# Designing a minibinder against TusB

A surface that mixes oily and acidic side chains asks two things of a binder. It must cover the hydrophobic groups closely, and it must leave the nearby charges with either water or a polar partner. Such is the site on sulfurtransferase complex subunit TusB, from a Candidatus Lokiarchaeota archaeon, where valines, leucines and a tyrosine share a helix with glutamate and aspartate.

The target sequence is: MNEKNTIVYLYGFSTRRDDLLESLIKILNEQIQQKVNTSIILIQDGVIGTSQKSKIPLALEKLIKLPITIYAIIPDMQARGIDSIDLRNNIKAIDYEDLVDILVASPKIVSWV

The starting binder, 90 residues long, is: QISPKELVIRKLSKLAEILGSSYLEKKLEKYENSDIISDEEYKEILKEFKKVLRSQEGSEGSKRAYIIRQIVIEFLIVAKEPFAKKEEKQ

Predicted complex (target, then binder):
């Protein structure tokens, strides 16, 4: 897989804002169709709903069905009472060191925060 | 128009001010006098960013922690251009 054809999105708005996250999902679908290696890092309020114990927001449910890698940052989860052991199956828990490493490795970063 | 190097210097300067970091202040002086940040220097900066972000654990709701995180993220976005010089045009 070509590393130069890789993009990482940072998403920090509430996942309960269906309109905003659905707008990003349209862009992600375009990236997927163009065979861009696409991933998303959920930070801040973007981690809301990532626990299996919570009701999943509609847009987040659509997001996790996409063929992309989805990360959620542990410090923001902890601040909102979300335990990483309860994380939904398609979402990977990462710490600040992982965050830096992922951002460094990606040739393009797009921030929705 | 601001060059990628100037953007890097601005982000490090803002971070040094917020943290009161003599380490970052010394790095800024060196970078202001040089056209290039070496791979080794870049790795050192990344290690410092990891330490800084870890120091903010537990404070994620604060304005200060938010600003520090944003400066680091913005630096990582901007720095990709200045550090992608493994093979410059000859």
């Amino acid at each position: 897989m070509n590393e130069k054809n890789t993009i990482v999105y940072l998403y920090g708005f509430s996942t309960r804002r269906d309109d905003l996250l659905e707008s990003l999902i349209k862009i992600l679908n375009e990236q997927i169709q163009q065979k861009v290696n696409t991933s998303i890092i959920l930070i801040q309020d973007g981690v809301i709903g990532t626990s299996q114990k919570s009701k999943i927001p509609l847009a987040l449910e659509k997001l996790i069905k996409l063929p992309i890698t989805i990360y959620a940052i542990i410090p923001d989860m902890q601040a909102r009472g979300i335990d990483s052991i309860d994380l939904r199956n398609n979402i990977k828990a990462i710490d600040y060191e992982d965050l830096v490493d992922i951002l460094v490795a990606s040739p393009k970063i797009v921030s929705w925060v | 128009q601001i060059s990628p190097k100037e953007l890097v210097i601005r982000k490090l300067s803002k971070l040094a001010e917020i943290l009161g970091s003599s380490y970052l202040e010394k790095k800024l002086e060196k970078y202001e006098n040089s056209d290039i940040i070496s791979d080794e220097e870049y790795k050192e900066i990344l290690k410092e960013f990891k330490k800084v972000l870890r120091s903010q654990e537990g404070s994620e709701g604060s304005k200060r922690a938010y600003i520090i995180r944003q400066i680091v993220i913005e630096f990582l976005i901007v720095a990709k251009e200045p550090f992608a010089k493994k093979e410059e045009k000859q």

All structures and binding outcomes here come from computational prediction, and none has been measured. The binder meets TusB mainly through its third and fourth helices. Each mutant is made from the best design so far, the current lead, and compared with it.

1. R69M, in helix 4, sends computed binding sharply down. Binder Arg69 forms a salt bridge with target Asp76 and a hydrogen bond to Tyr96. Methionine trades these for packing against target Tyr96, Leu99 and Val100, while binder loop residues Glu57 and Glu60 lose their contacts. The new hydrophobic packing apparently cannot cover the losses.

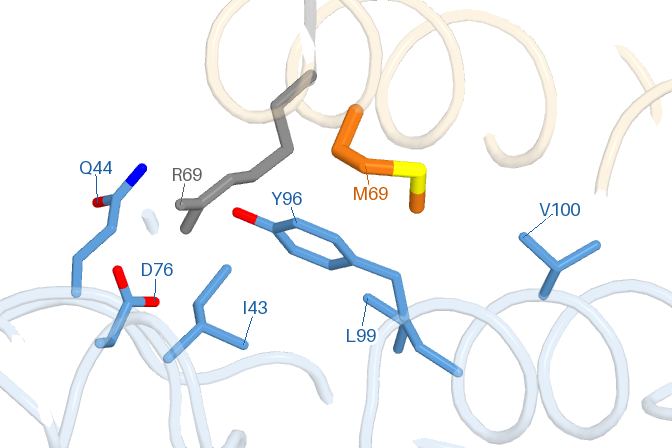
R69M, with the old side chain in gray, the new one in orange, and target residues including Asp76, Tyr96, Leu99 and Val100 in blue. Throughout, dashed lines are the polar contacts of just the one model drawn; the text counts only contacts that most of the models share.

2. L76F, also in helix 4, leaves predicted binding about level. Phenylalanine keeps the leucine's contacts with target Val100 and Leu103 and reaches Val104, as does binder Lys80. The ring seems to fit, but touching more residues brings no clear benefit, and the starting design remains the lead.

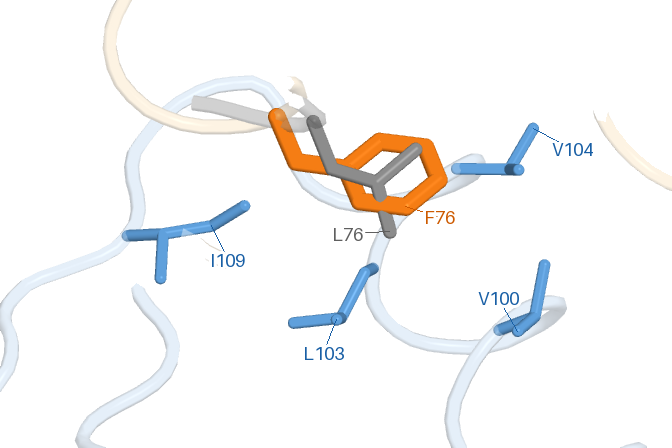
L76F beside target Val100, Leu103, Val104 and Ile109.

3. V72I is predicted to boost binding and becomes the current lead. Neither side chain at this helix 4 position holds a steady contact with TusB, but neighboring binder Ile73 now rests against target Leu103. The added methyl group may act indirectly, by adjusting how the helix sits.

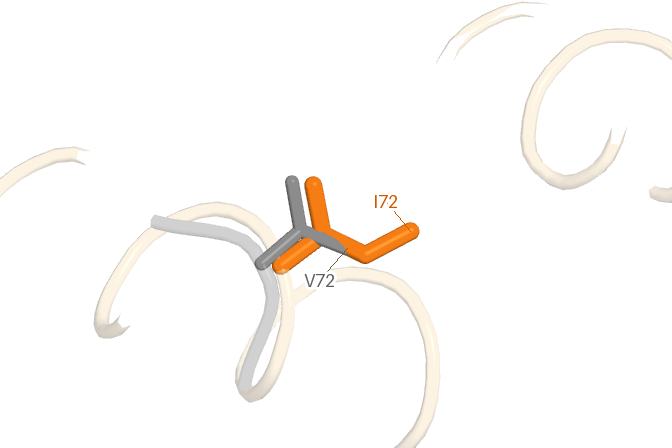
V72I, with no target residue near enough to be drawn.

4. I73M makes a much poorer predicted binder. In the lead, Ile73 on helix 4 meets target Leu103; with methionine, the binder can no longer be placed on TusB with confidence. A compact, branched side chain may matter here, though there are no reliable new contacts to check that against.

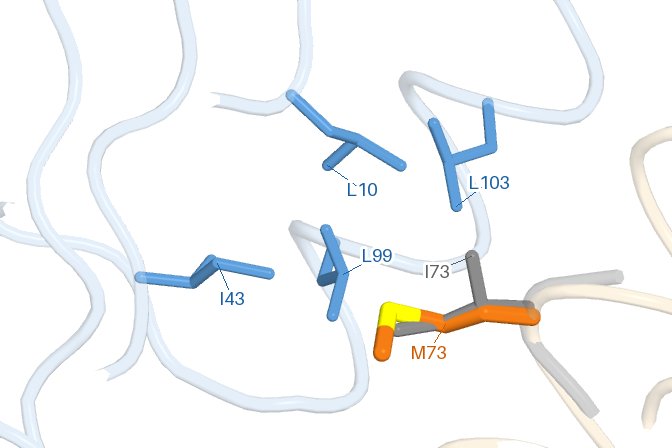
I73M among target Leu10, Ile43, Leu99 and Leu103.

5. With L46A in helix 3, computed binding goes up, and the current lead becomes V72I/L46A. Leucine lies against target Val104, whereas alanine only grazes Val100 and Val104. Binder Tyr42, Lys50 and Leu53 gain packing with target Val104, Asp101 and Glu97, respectively, suggesting that less bulk lets the helix settle differently. Target Tyr96 loses its contact with binder Glu57 and its hydrogen bonds to Glu60 and Arg69, so these appear dispensable.

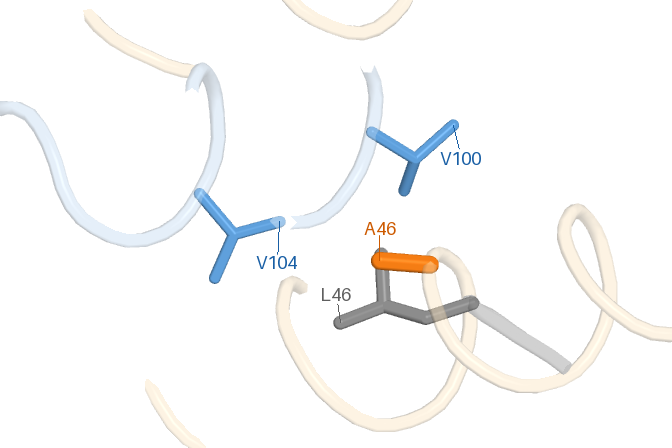
L46A next to target Val100 and Val104.

6. R54N is predicted to diminish binding. Arg54, in binder helix 3, lies along target Glu97 and forms a salt bridge with it. The shorter, neutral asparagine hardly reaches that glutamate, and binder Leu53 loses contact with it too. Both length and charge probably count.

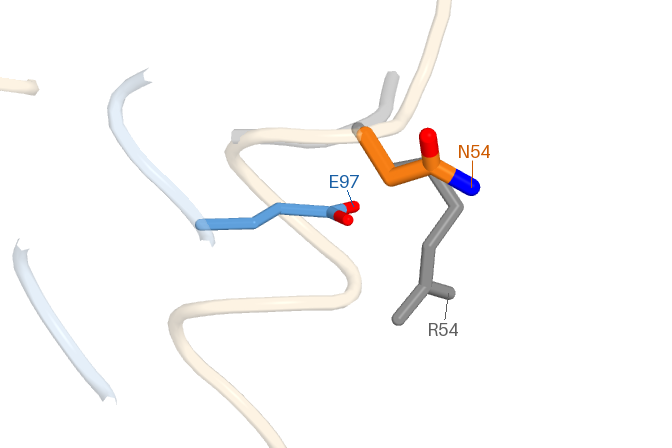
R54N and target Glu97.

7. Y66A makes little difference to computed binding and is not carried forward. In the lead, this helix 4 tyrosine only brushes target Gln44. Alanine has no lasting contact, and binder Gln70 loses its hydrogen bond to Gln44, so this part of the interface seems to contribute little.

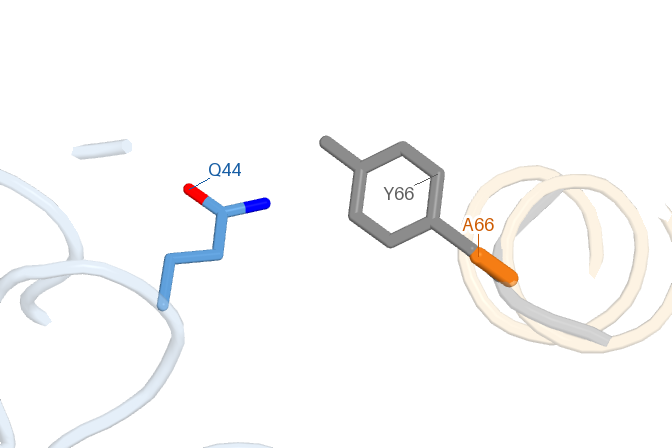
Y66A near target Gln44.

8. Computed binding goes down with K50N. Lys50, in binder helix 3, stretches across target Glu97, Val100 and Asp101 and pairs its charge with Asp101. Asparagine still touches the first two but offers Asp101 only a hydrogen bond. Either the lost charge or the shorter reach could be responsible.

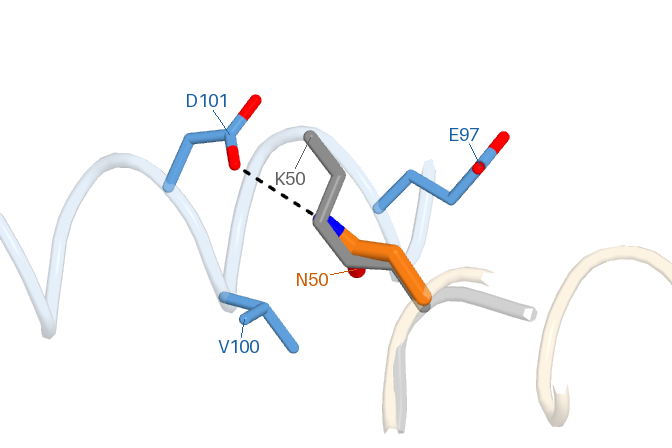
K50N with target Glu97, Val100 and Asp101.

9. Y42A is predicted to diminish binding severely. It removes the helix 3 ring that has rested on target Val104 since L46A, and the mutant has no reliable bound arrangement. The tyrosine may have taken over from binder Leu46 in covering this valine.

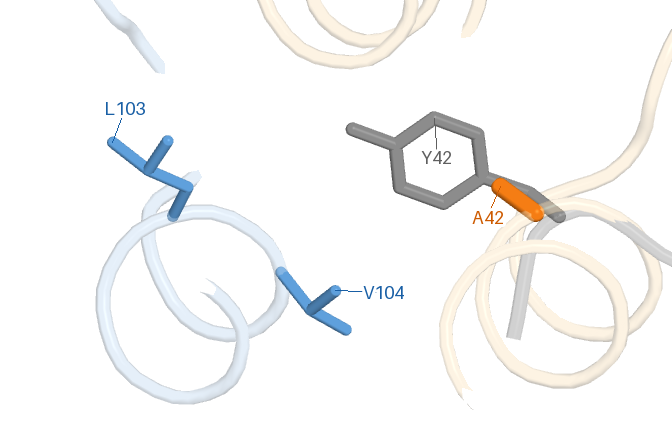
Y42A beside target Leu103 and Val104.

10. L76W gives a far poorer predicted binder. Tryptophan keeps target Leu103 but exchanges Val100 for Val104. Binder Ile77 and Lys80 gain contacts with target Ser111 and Val104, respectively, while binder Tyr42 loses its hold on Val104. Since phenylalanine is tolerated here, albeit in the starting design, the likely trouble is that the larger double ring disturbs the surrounding packing.

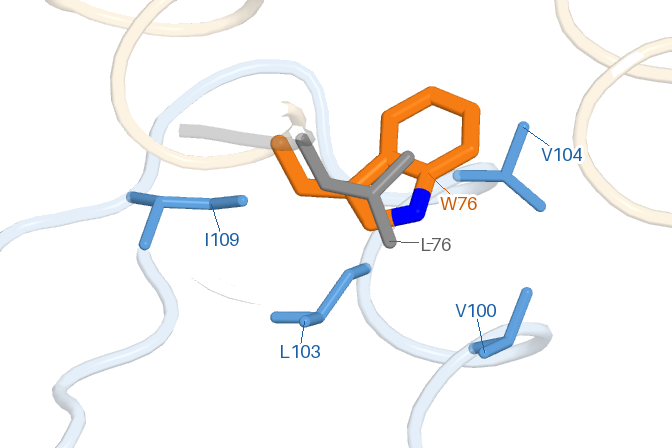
L76W among target Val100, Leu103, Val104 and Ile109.

11. K80A, in helix 4, lowers computed binding. Binder Lys80 donates hydrogen bonds to the backbone of target Leu103, Val104 and Ser106, where a helix gives way to a loop. Alanine preserves a contact with target Ile109 but cannot make those bonds, which probably explains the drop. Binder Leu53 also comes away from target Glu97.

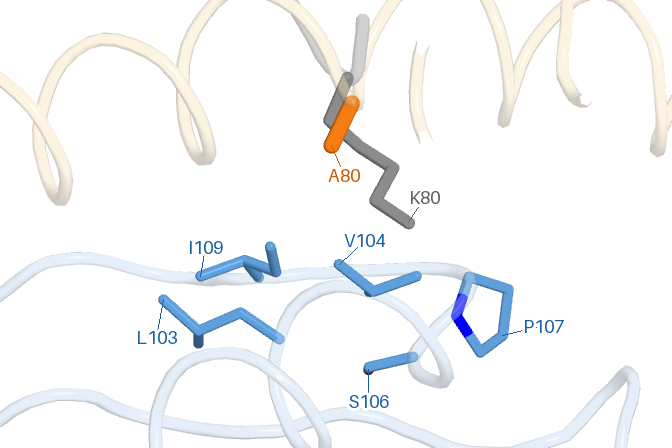
K80A with target Leu103, Val104, Ser106, Pro107 and Ile109.

12. After I77V, predicted binding is essentially unchanged, and the lead keeps its isoleucine. This helix 4 side chain switches partners from target Leu10 to Ile109, both in strands. Either branched hydrophobic residue seems to find adequate packing.

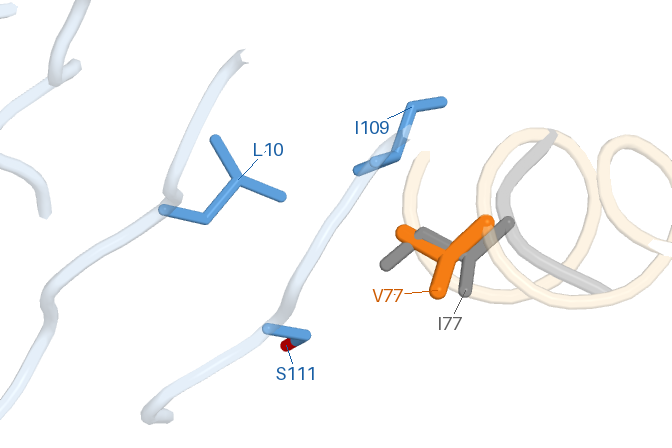
I77V near target Leu10, Ile109 and Ser111.

13. K50Q holds computed binding about steady and is not adopted. Glutamine gives up the salt bridge but still touches target Glu97 and Val100, and it hydrogen bonds to Asp101 and the Glu97 backbone. Binder Leu53 loses its Glu97 contact at no evident cost. Set beside K50N, this suggests that reach and hydrogen bonding matter more here than charge.

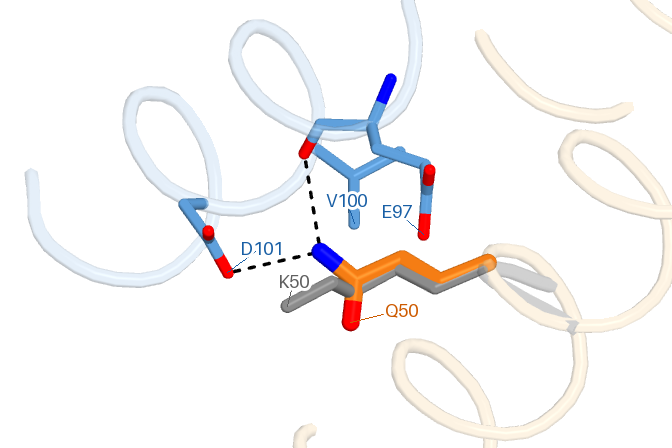
K50Q beside target Glu97, Val100 and Asp101.

14. The Y42I mutant is a poorer predicted binder. Although hydrophobic, isoleucine does not maintain the tyrosine's contact with target Val104. Elsewhere, binder Ala65, Arg69 and Leu76 pick up contacts, while Leu53, Gln70 and Ile73 lose some. Together with Y42A, this points to a need for the ring's reach and breadth.

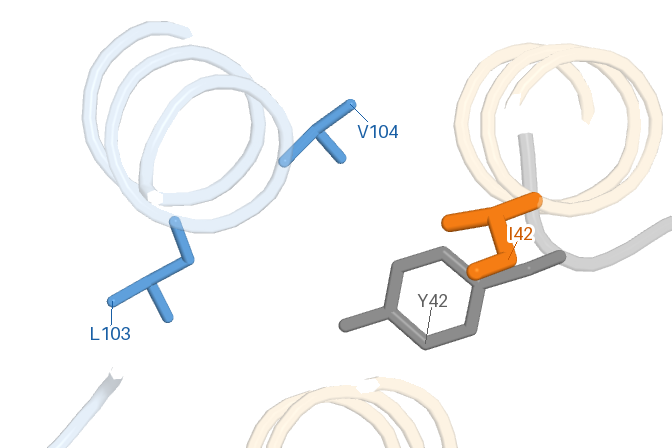
Y42I next to target Leu103 and Val104.

15. K80Q is predicted to diminish binding. Glutamine touches target Ile109 and bonds to its backbone, but the lysine's hydrogen bonds to target Leu103, Val104 and Ser106 are gone, as with alanine. A long side chain with a positive tip probably suits the exposed carbonyl oxygens at a helix end better than a neutral amide does.

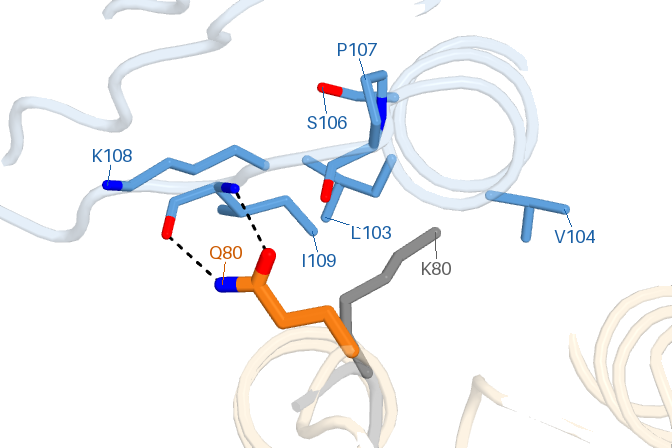
K80Q with target residues including Leu103, Val104, Ser106 and Ile109.

16. With R54W, computed binding goes down steeply. Tryptophan makes no stable contact with TusB, so both the packing and the salt bridge with target Glu97 disappear. That fits the R54N result, though the contacts do not fully explain why this loss is larger.

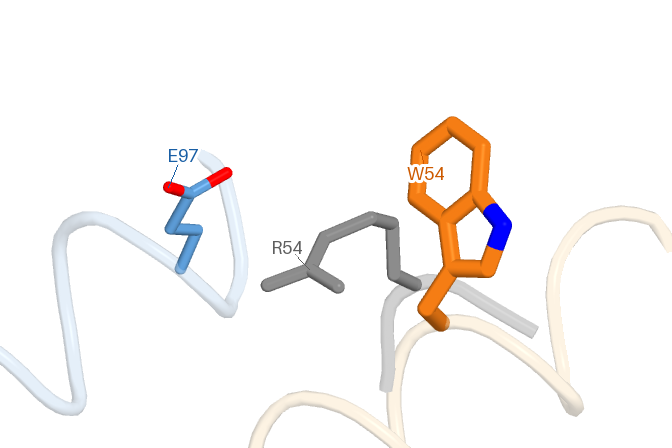
R54W and target Glu97.

The best design overall is V72I/L46A, a far better predicted binder than the start, with a confidently modelled interface. Its sequence is: QISPKELVIRKLSKLAEILGSSYLEKKLEKYENSDIISDEEYKEIAKEFKKVLRSQEGSEGSKRAYIIRQIIIEFLIVAKEPFAKKEEKQ

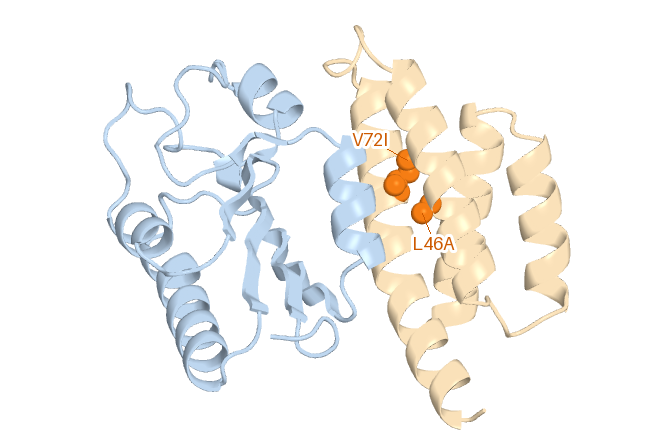
The final complex, with TusB in pale blue, the binder in pale orange, and the V72I/L46A side chains as orange spheres.

## What TusB wants from a binder

The predictions favor a well-fitted hydrophobic center. Binder Tyr42 covers target Val104, with help from binder Lys43. On helix 4, Ile73 meets target Tyr96 and Leu99, Leu76 meets target Val100 and Leu103, and Ile77 meets target Leu10. Phenylalanine at binder position 76 and valine at 77 are tolerated. A small alanine at 46 and an isoleucine at 72 are favored despite little direct contact, perhaps because they help their neighbors pack.

Around that center, the predictions favor long polar side chains on the binder: arginine at 54 for target Glu97, lysine or glutamine at 50 for target Asp101, and lysine at 80 for the backbone at the end of the target helix. Arginine is also preferred to methionine at 69, although in the final model it simply lies against target Tyr96. Binder Tyr66 appears optional.

The changes to avoid, by these predictions, are trimming the ring at binder position 42, putting methionine at 73 or tryptophan at 76, shortening 50 to asparagine, and giving up the long, positively charged side chains at 54 and 80.